# Fitting a three-helix minibinder to a UPF0352 protein

A lone phenylalanine sits amid the aliphatic side chains of our site, touched by all three helices of an 83-residue minibinder. It belongs to the target, UPF0352 protein PCNPT3_07245 from Alteromonadales.

Target sequence: MPIISKYSSQKIENILNEVMDVLHNNDVSVDLSLMILGNSITHIINGQVPTHKRAEISEKFVKALSASINKKDK

Starting binder: SSSAEDFQEFMEKLKEKLGDNEEKLQKLIALFAKQAIFLAQFLAKKKKKSGGDDGELSDEDWEELFEAMEEMTEIFKKLFEKS

Every structure and outcome here comes from a computer model, with nothing measured. Substitutions are made in the binder, and each design is compared with the parent sequence, the best one so far.

## 1. L14A

Is L14A bad news for binding?

Prediction: No, binding improves, and A14 joins the parent sequence.

In helix 1, leucine rests against target L65 and I69, whereas alanine only grazes I69. Binder D6 gains a hydrogen bond to target S58, and F7 reaches target I45 and S58. The smaller side chain may let the helix settle better.

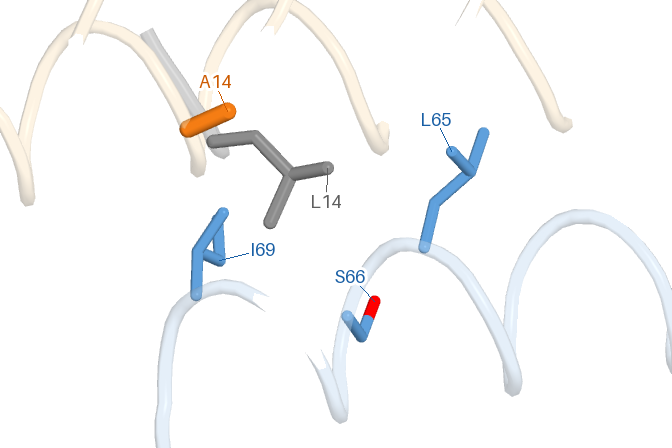
L14A, with the old side chain gray, the new one orange, and target L65, S66 and I69 blue. In every panel, a dashed line is a polar contact in that particular model; the discussion ignores those that don't recur across predictions.

## 2. A33K and I37L

Can you tell me whether A33K with I37L improves affinity?

Prediction: No, affinity drops sharply.

In helix 2 of the parent, A33 meets target L37, and binder I37 meets target I12, I15 and L16. The variant cannot be placed reliably. Burying a charged lysine is a plausible cause, but neither substitution is tested alone.

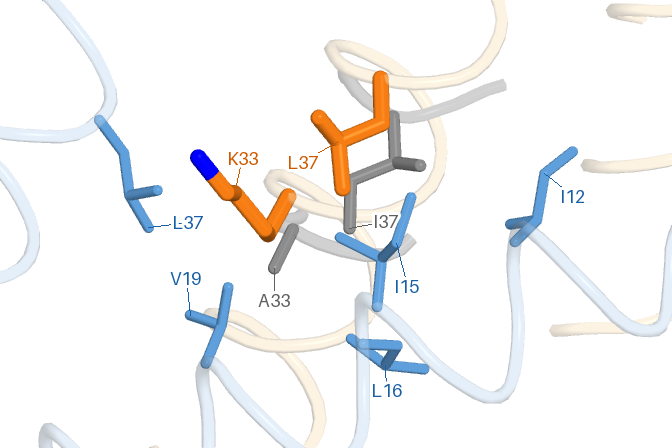
A33K and I37L beside target I12, I15, L16 and L37.

## 3. Q35L

Does Q35L help, hurt, or stay neutral?

Prediction: Neutral, so the parent keeps Q35.

Glutamine and leucine both lie against target F61 and L65 from helix 2, and the added hydrophobicity brings no new partner.

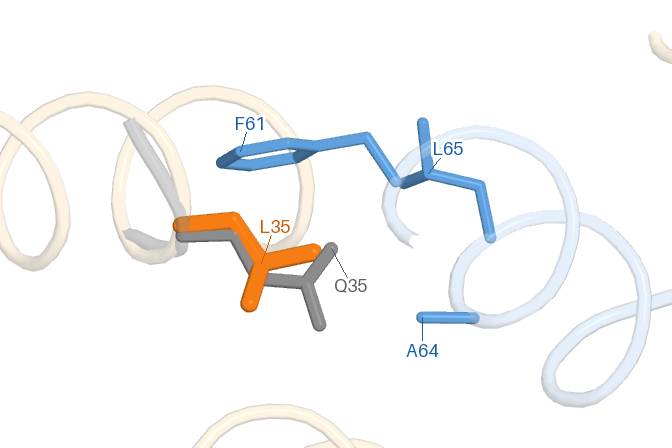
Q35L near target F61, A64 and L65.

## 4. F80Y

Is F80Y worth pursuing?

Prediction: Not for binding, which is about the same.

Near the end of helix 3, the ring leaves target I69 for S68 and K71, apparently an even trade.

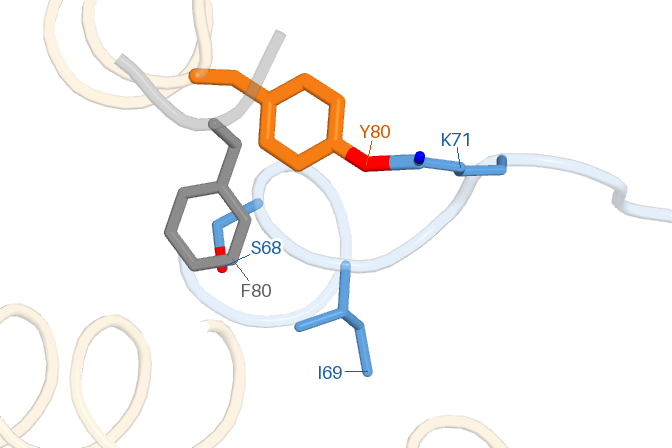
F80Y with target S68, I69 and K71.

## 5. K34E and L43A

Are K34E and L43A together bad news?

Prediction: Yes, binding suffers.

In helix 2, glutamate keeps lysine's contacts with target I12 and L16, but replaces a salt bridge to target E13 with a like charge. Alanine still touches target Q48, as leucine does. Repulsion is a reasonable suspect, though L43A may contribute.

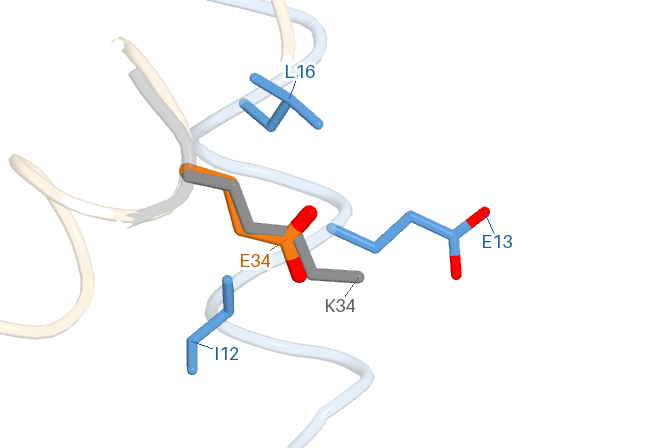
K34E beside target I12, E13 and L16.

## 6. F42M

Would you say F42M improves affinity?

Prediction: No, affinity holds roughly steady.

Either side chain covers target Y7 from helix 2, so a ring seems optional. Binder D6 loses its hydrogen bond to target S58, while binder S3 gains one.

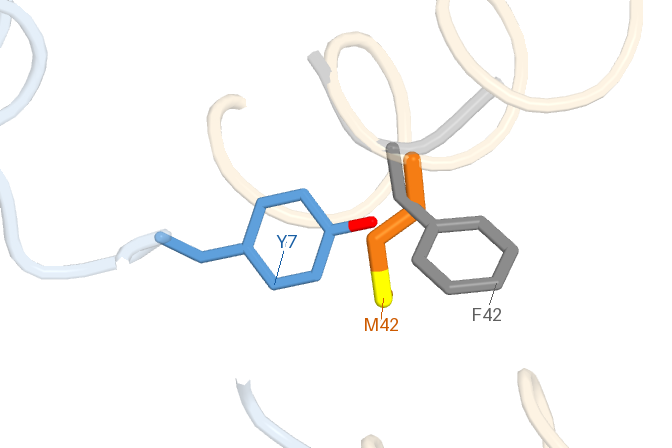
F42M next to target Y7.

## 7. A30S

How do you rate A30S: helpful, harmful, or neutral?

Prediction: Neutral, and A30 stays.

Both small residues touch target M20 from helix 2, and the added hydroxyl finds no hydrogen bond across the interface.

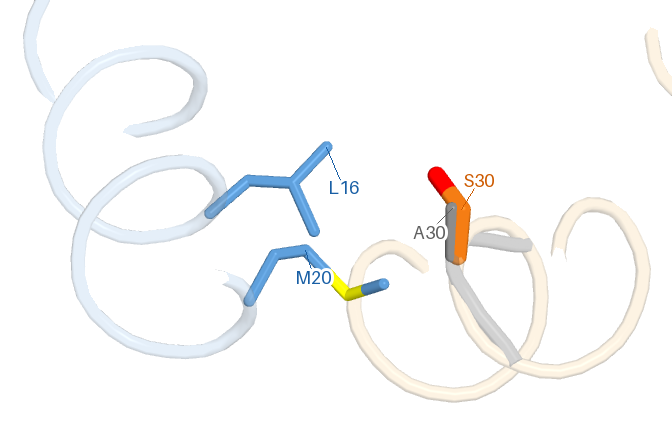
A30S near target L16 and M20.

## 8. K15R

Is the K15R design worth following up?

Prediction: Not for binding, which hardly moves.

Arginine preserves the salt bridge from helix 1 to target D31 but gives up contact with target L34. Keeping the charge may be enough.

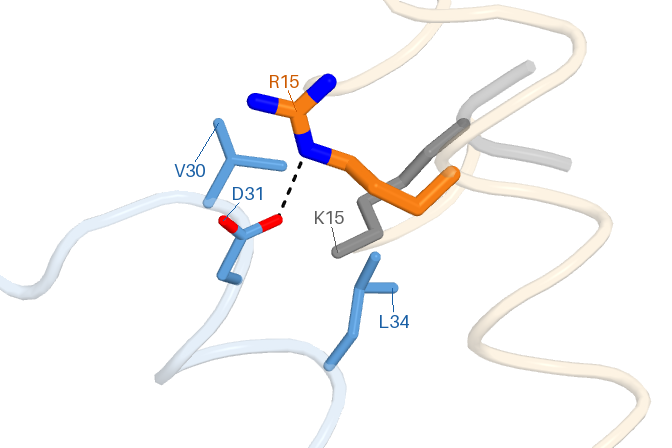
K15R with target V30, D31 and L34.

## 9. F7T and F80L

Do F7T and F80L spell trouble?

Prediction: Yes, binding weakens.

Binder F7 spans target I41, I45, S58, F61 and V62, whereas threonine reaches only G38. Binder position 80 trades target I69 for K72. Losing F7's broad hydrophobic cover probably matters, although the pairing leaves that unproven.

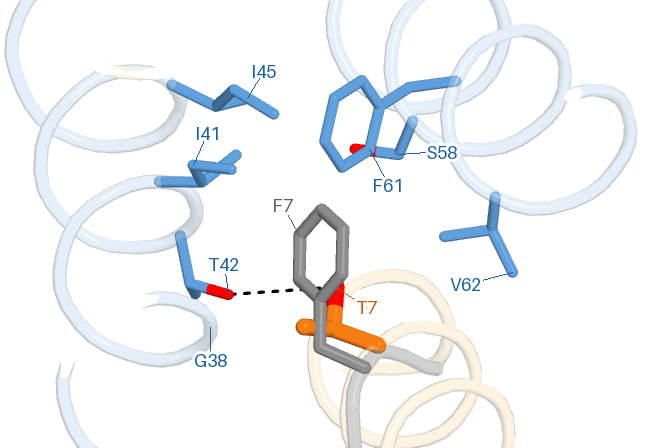
F7T among target G38, I41, I45, F61 and V62.

## 10. A14V

Can anyone tell me whether A14V improves affinity?

Prediction: No, affinity falls.

Alanine brushes target I69, while valine finds no lasting partner. Binder F7 shifts from target I41 and I45 toward L34 and M35. With leucine also trailing alanine, extra bulk here seems to unsettle helix 1.

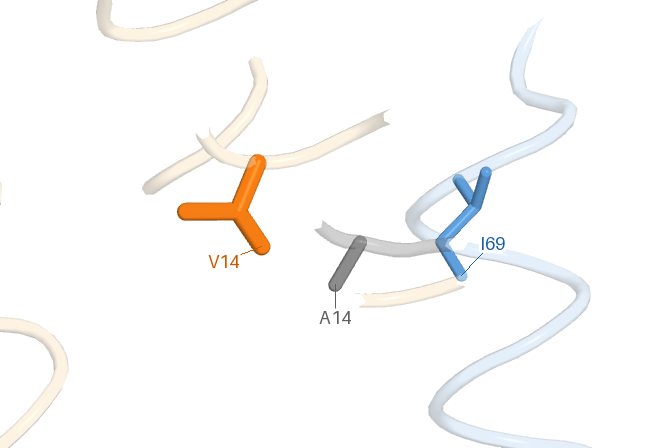
A14V beside target I69.

## 11. F32M and M69F

Do F32M and M69F help, hurt, or change nothing?

Prediction: They help, and both enter the parent sequence.

In helix 2, methionine keeps target L37, I41 and L65 but releases G38. In helix 3, phenylalanine inherits target K60 and F61, and nearby binder T73 gains a hydrogen bond to the backbone of target A64. Relocating the aromatic bulk may improve the fit, but the credit belongs to the pair.

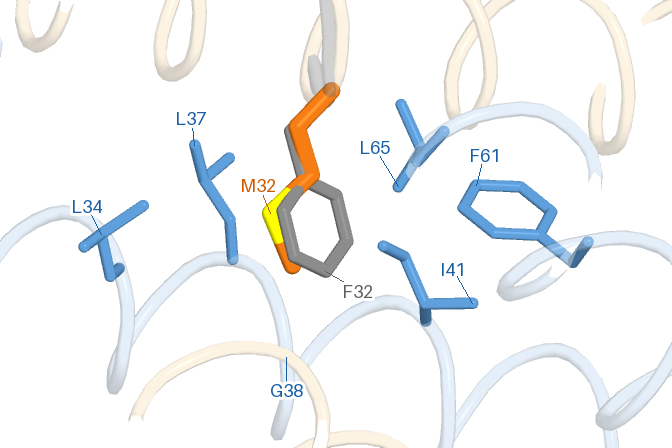
F32M among target L37, G38, I41 and L65.

## 12. L28Y and F66L

Is L28Y with F66L worth pursuing?

Prediction: No, it binds far worse.

Binder L28 rests on target L34, while tyrosine instead hydrogen bonds to the backbone of target S68 and I69. L66 keeps phenylalanine's partners, target E56, I57 and K60. Binder T73 and F80 lose contacts, so tyrosine may be crowding helix 3, though F66L could share the blame.

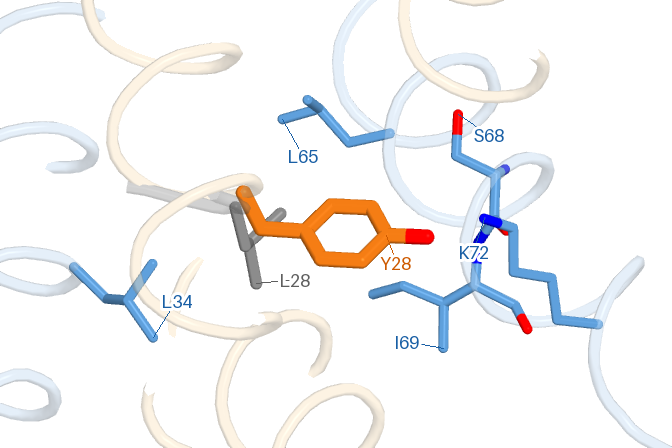
L28Y near target L34, S68 and I69.

## 13. F38M

Frankly, is F38M bad news?

Prediction: Yes, binding declines.

In helix 2, methionine keeps target Y7 and adds I4, but binder Q41 and K45 lose their hold on target K11, K6 and Y7. Perhaps the rigid ring steadies this end of the target better than a flexible chain.

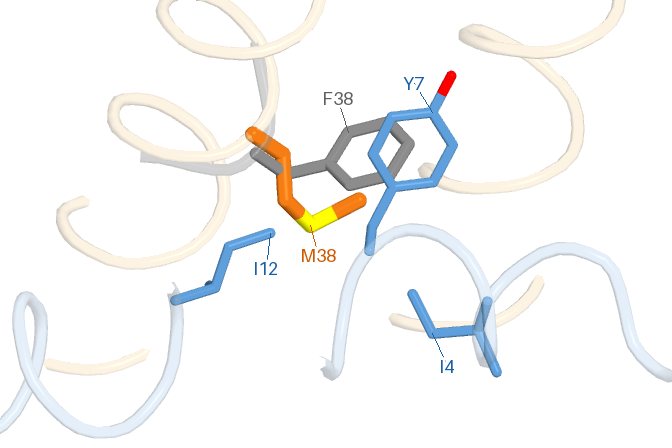
F38M with target I4, Y7 and I12.

## 14. F38H

Could you tell me whether F38H improves affinity?

Prediction: No, affinity drops.

Histidine touches target I12 instead of Y7, and binder F42 also loses Y7. As with methionine, binder K45 loses its hydrogen bond to the backbone of target K6. The position seems to prefer a ring that is also hydrophobic.

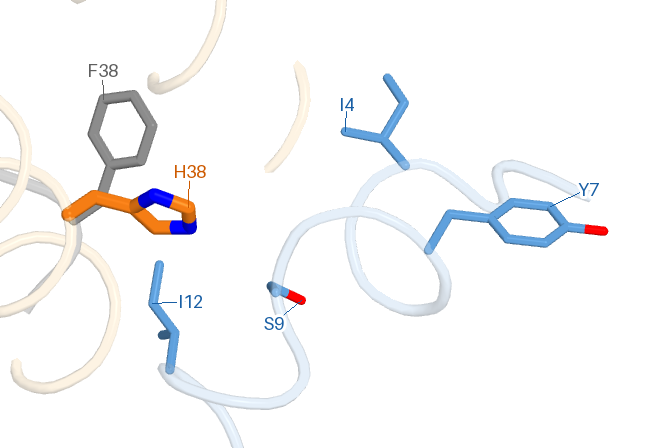
F38H with target I4, Y7, S9 and I12.

## 15. W62Y

Your verdict on W62Y: helps, hurts, or neutral?

Prediction: It helps, and Y62 joins the parent sequence.

Early in helix 3, tyrosine retains target K53 and I57 while releasing V49 and P50. Elsewhere, binder D6 and L28 gain packing against target S58 and L65, respectively. The contacts do not clearly explain the improvement.

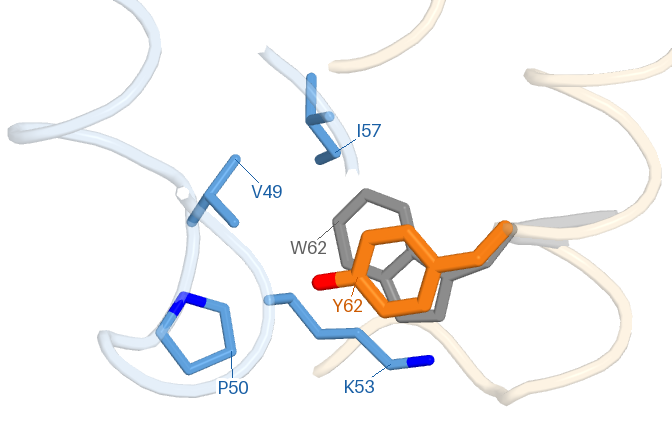
W62Y beside target V49, P50, K53 and I57.

## 16. K34S

Is K34S worth taking further?

Prediction: No, it binds much worse.

Serine loses the salt bridge to target E13 and the contact with I12, and only skims L16. Glutamate, which keeps that packing, costs less in design 5, albeit in a different background. Lysine's length and charge probably both count.

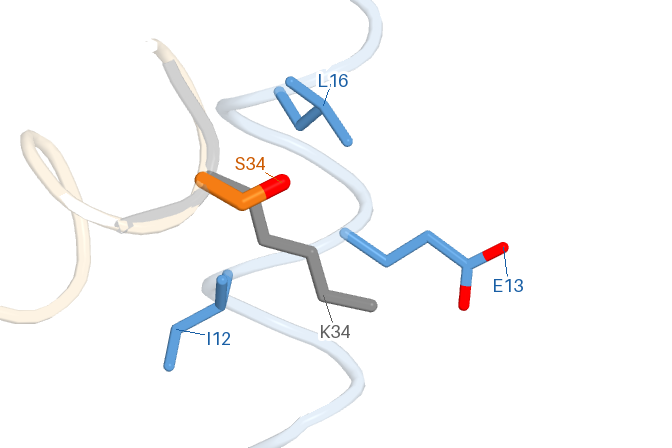
K34S near target I12, E13 and L16.

## What this target wants

Design 15, carrying L14A, F32M, W62Y and M69F, is the best overall. It is predicted to bind far better than the start, with a confidently modelled interface.

Final binder: SSSAEDFQEFMEKAKEKLGDNEEKLQKLIALMAKQAIFLAQFLAKKKKKSGGDDGELSDEDYEELFEAFEEMTEIFKKLFEKS

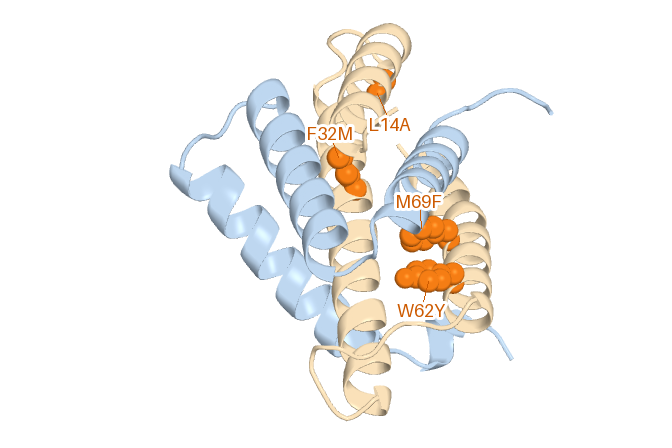
The final complex, with the target pale blue, the binder pale orange, and the side chains changed by L14A, F32M, W62Y and M69F as orange spheres.

The predictions favor hydrophobic cover around target F61, I41 and L65, supplied by binder F7, F10, M32 and F69, with the last two supported only as a pair. In the binder they also favor alanine at 14, phenylalanine at 38 beside target Y7, and tyrosine at 62. Long, positive side chains suit binder positions 34 and 15, opposite target E13 and D31, while positions 30, 35, 42 and 80 tolerate the single substitutions tried.

The predictions discourage enlarging binder A14, shortening K34, or making F38 flexible or polar. Paired substitutions add less certain warnings against charge at 33, an acid at 34, tyrosine at 28 and a small polar residue at 7.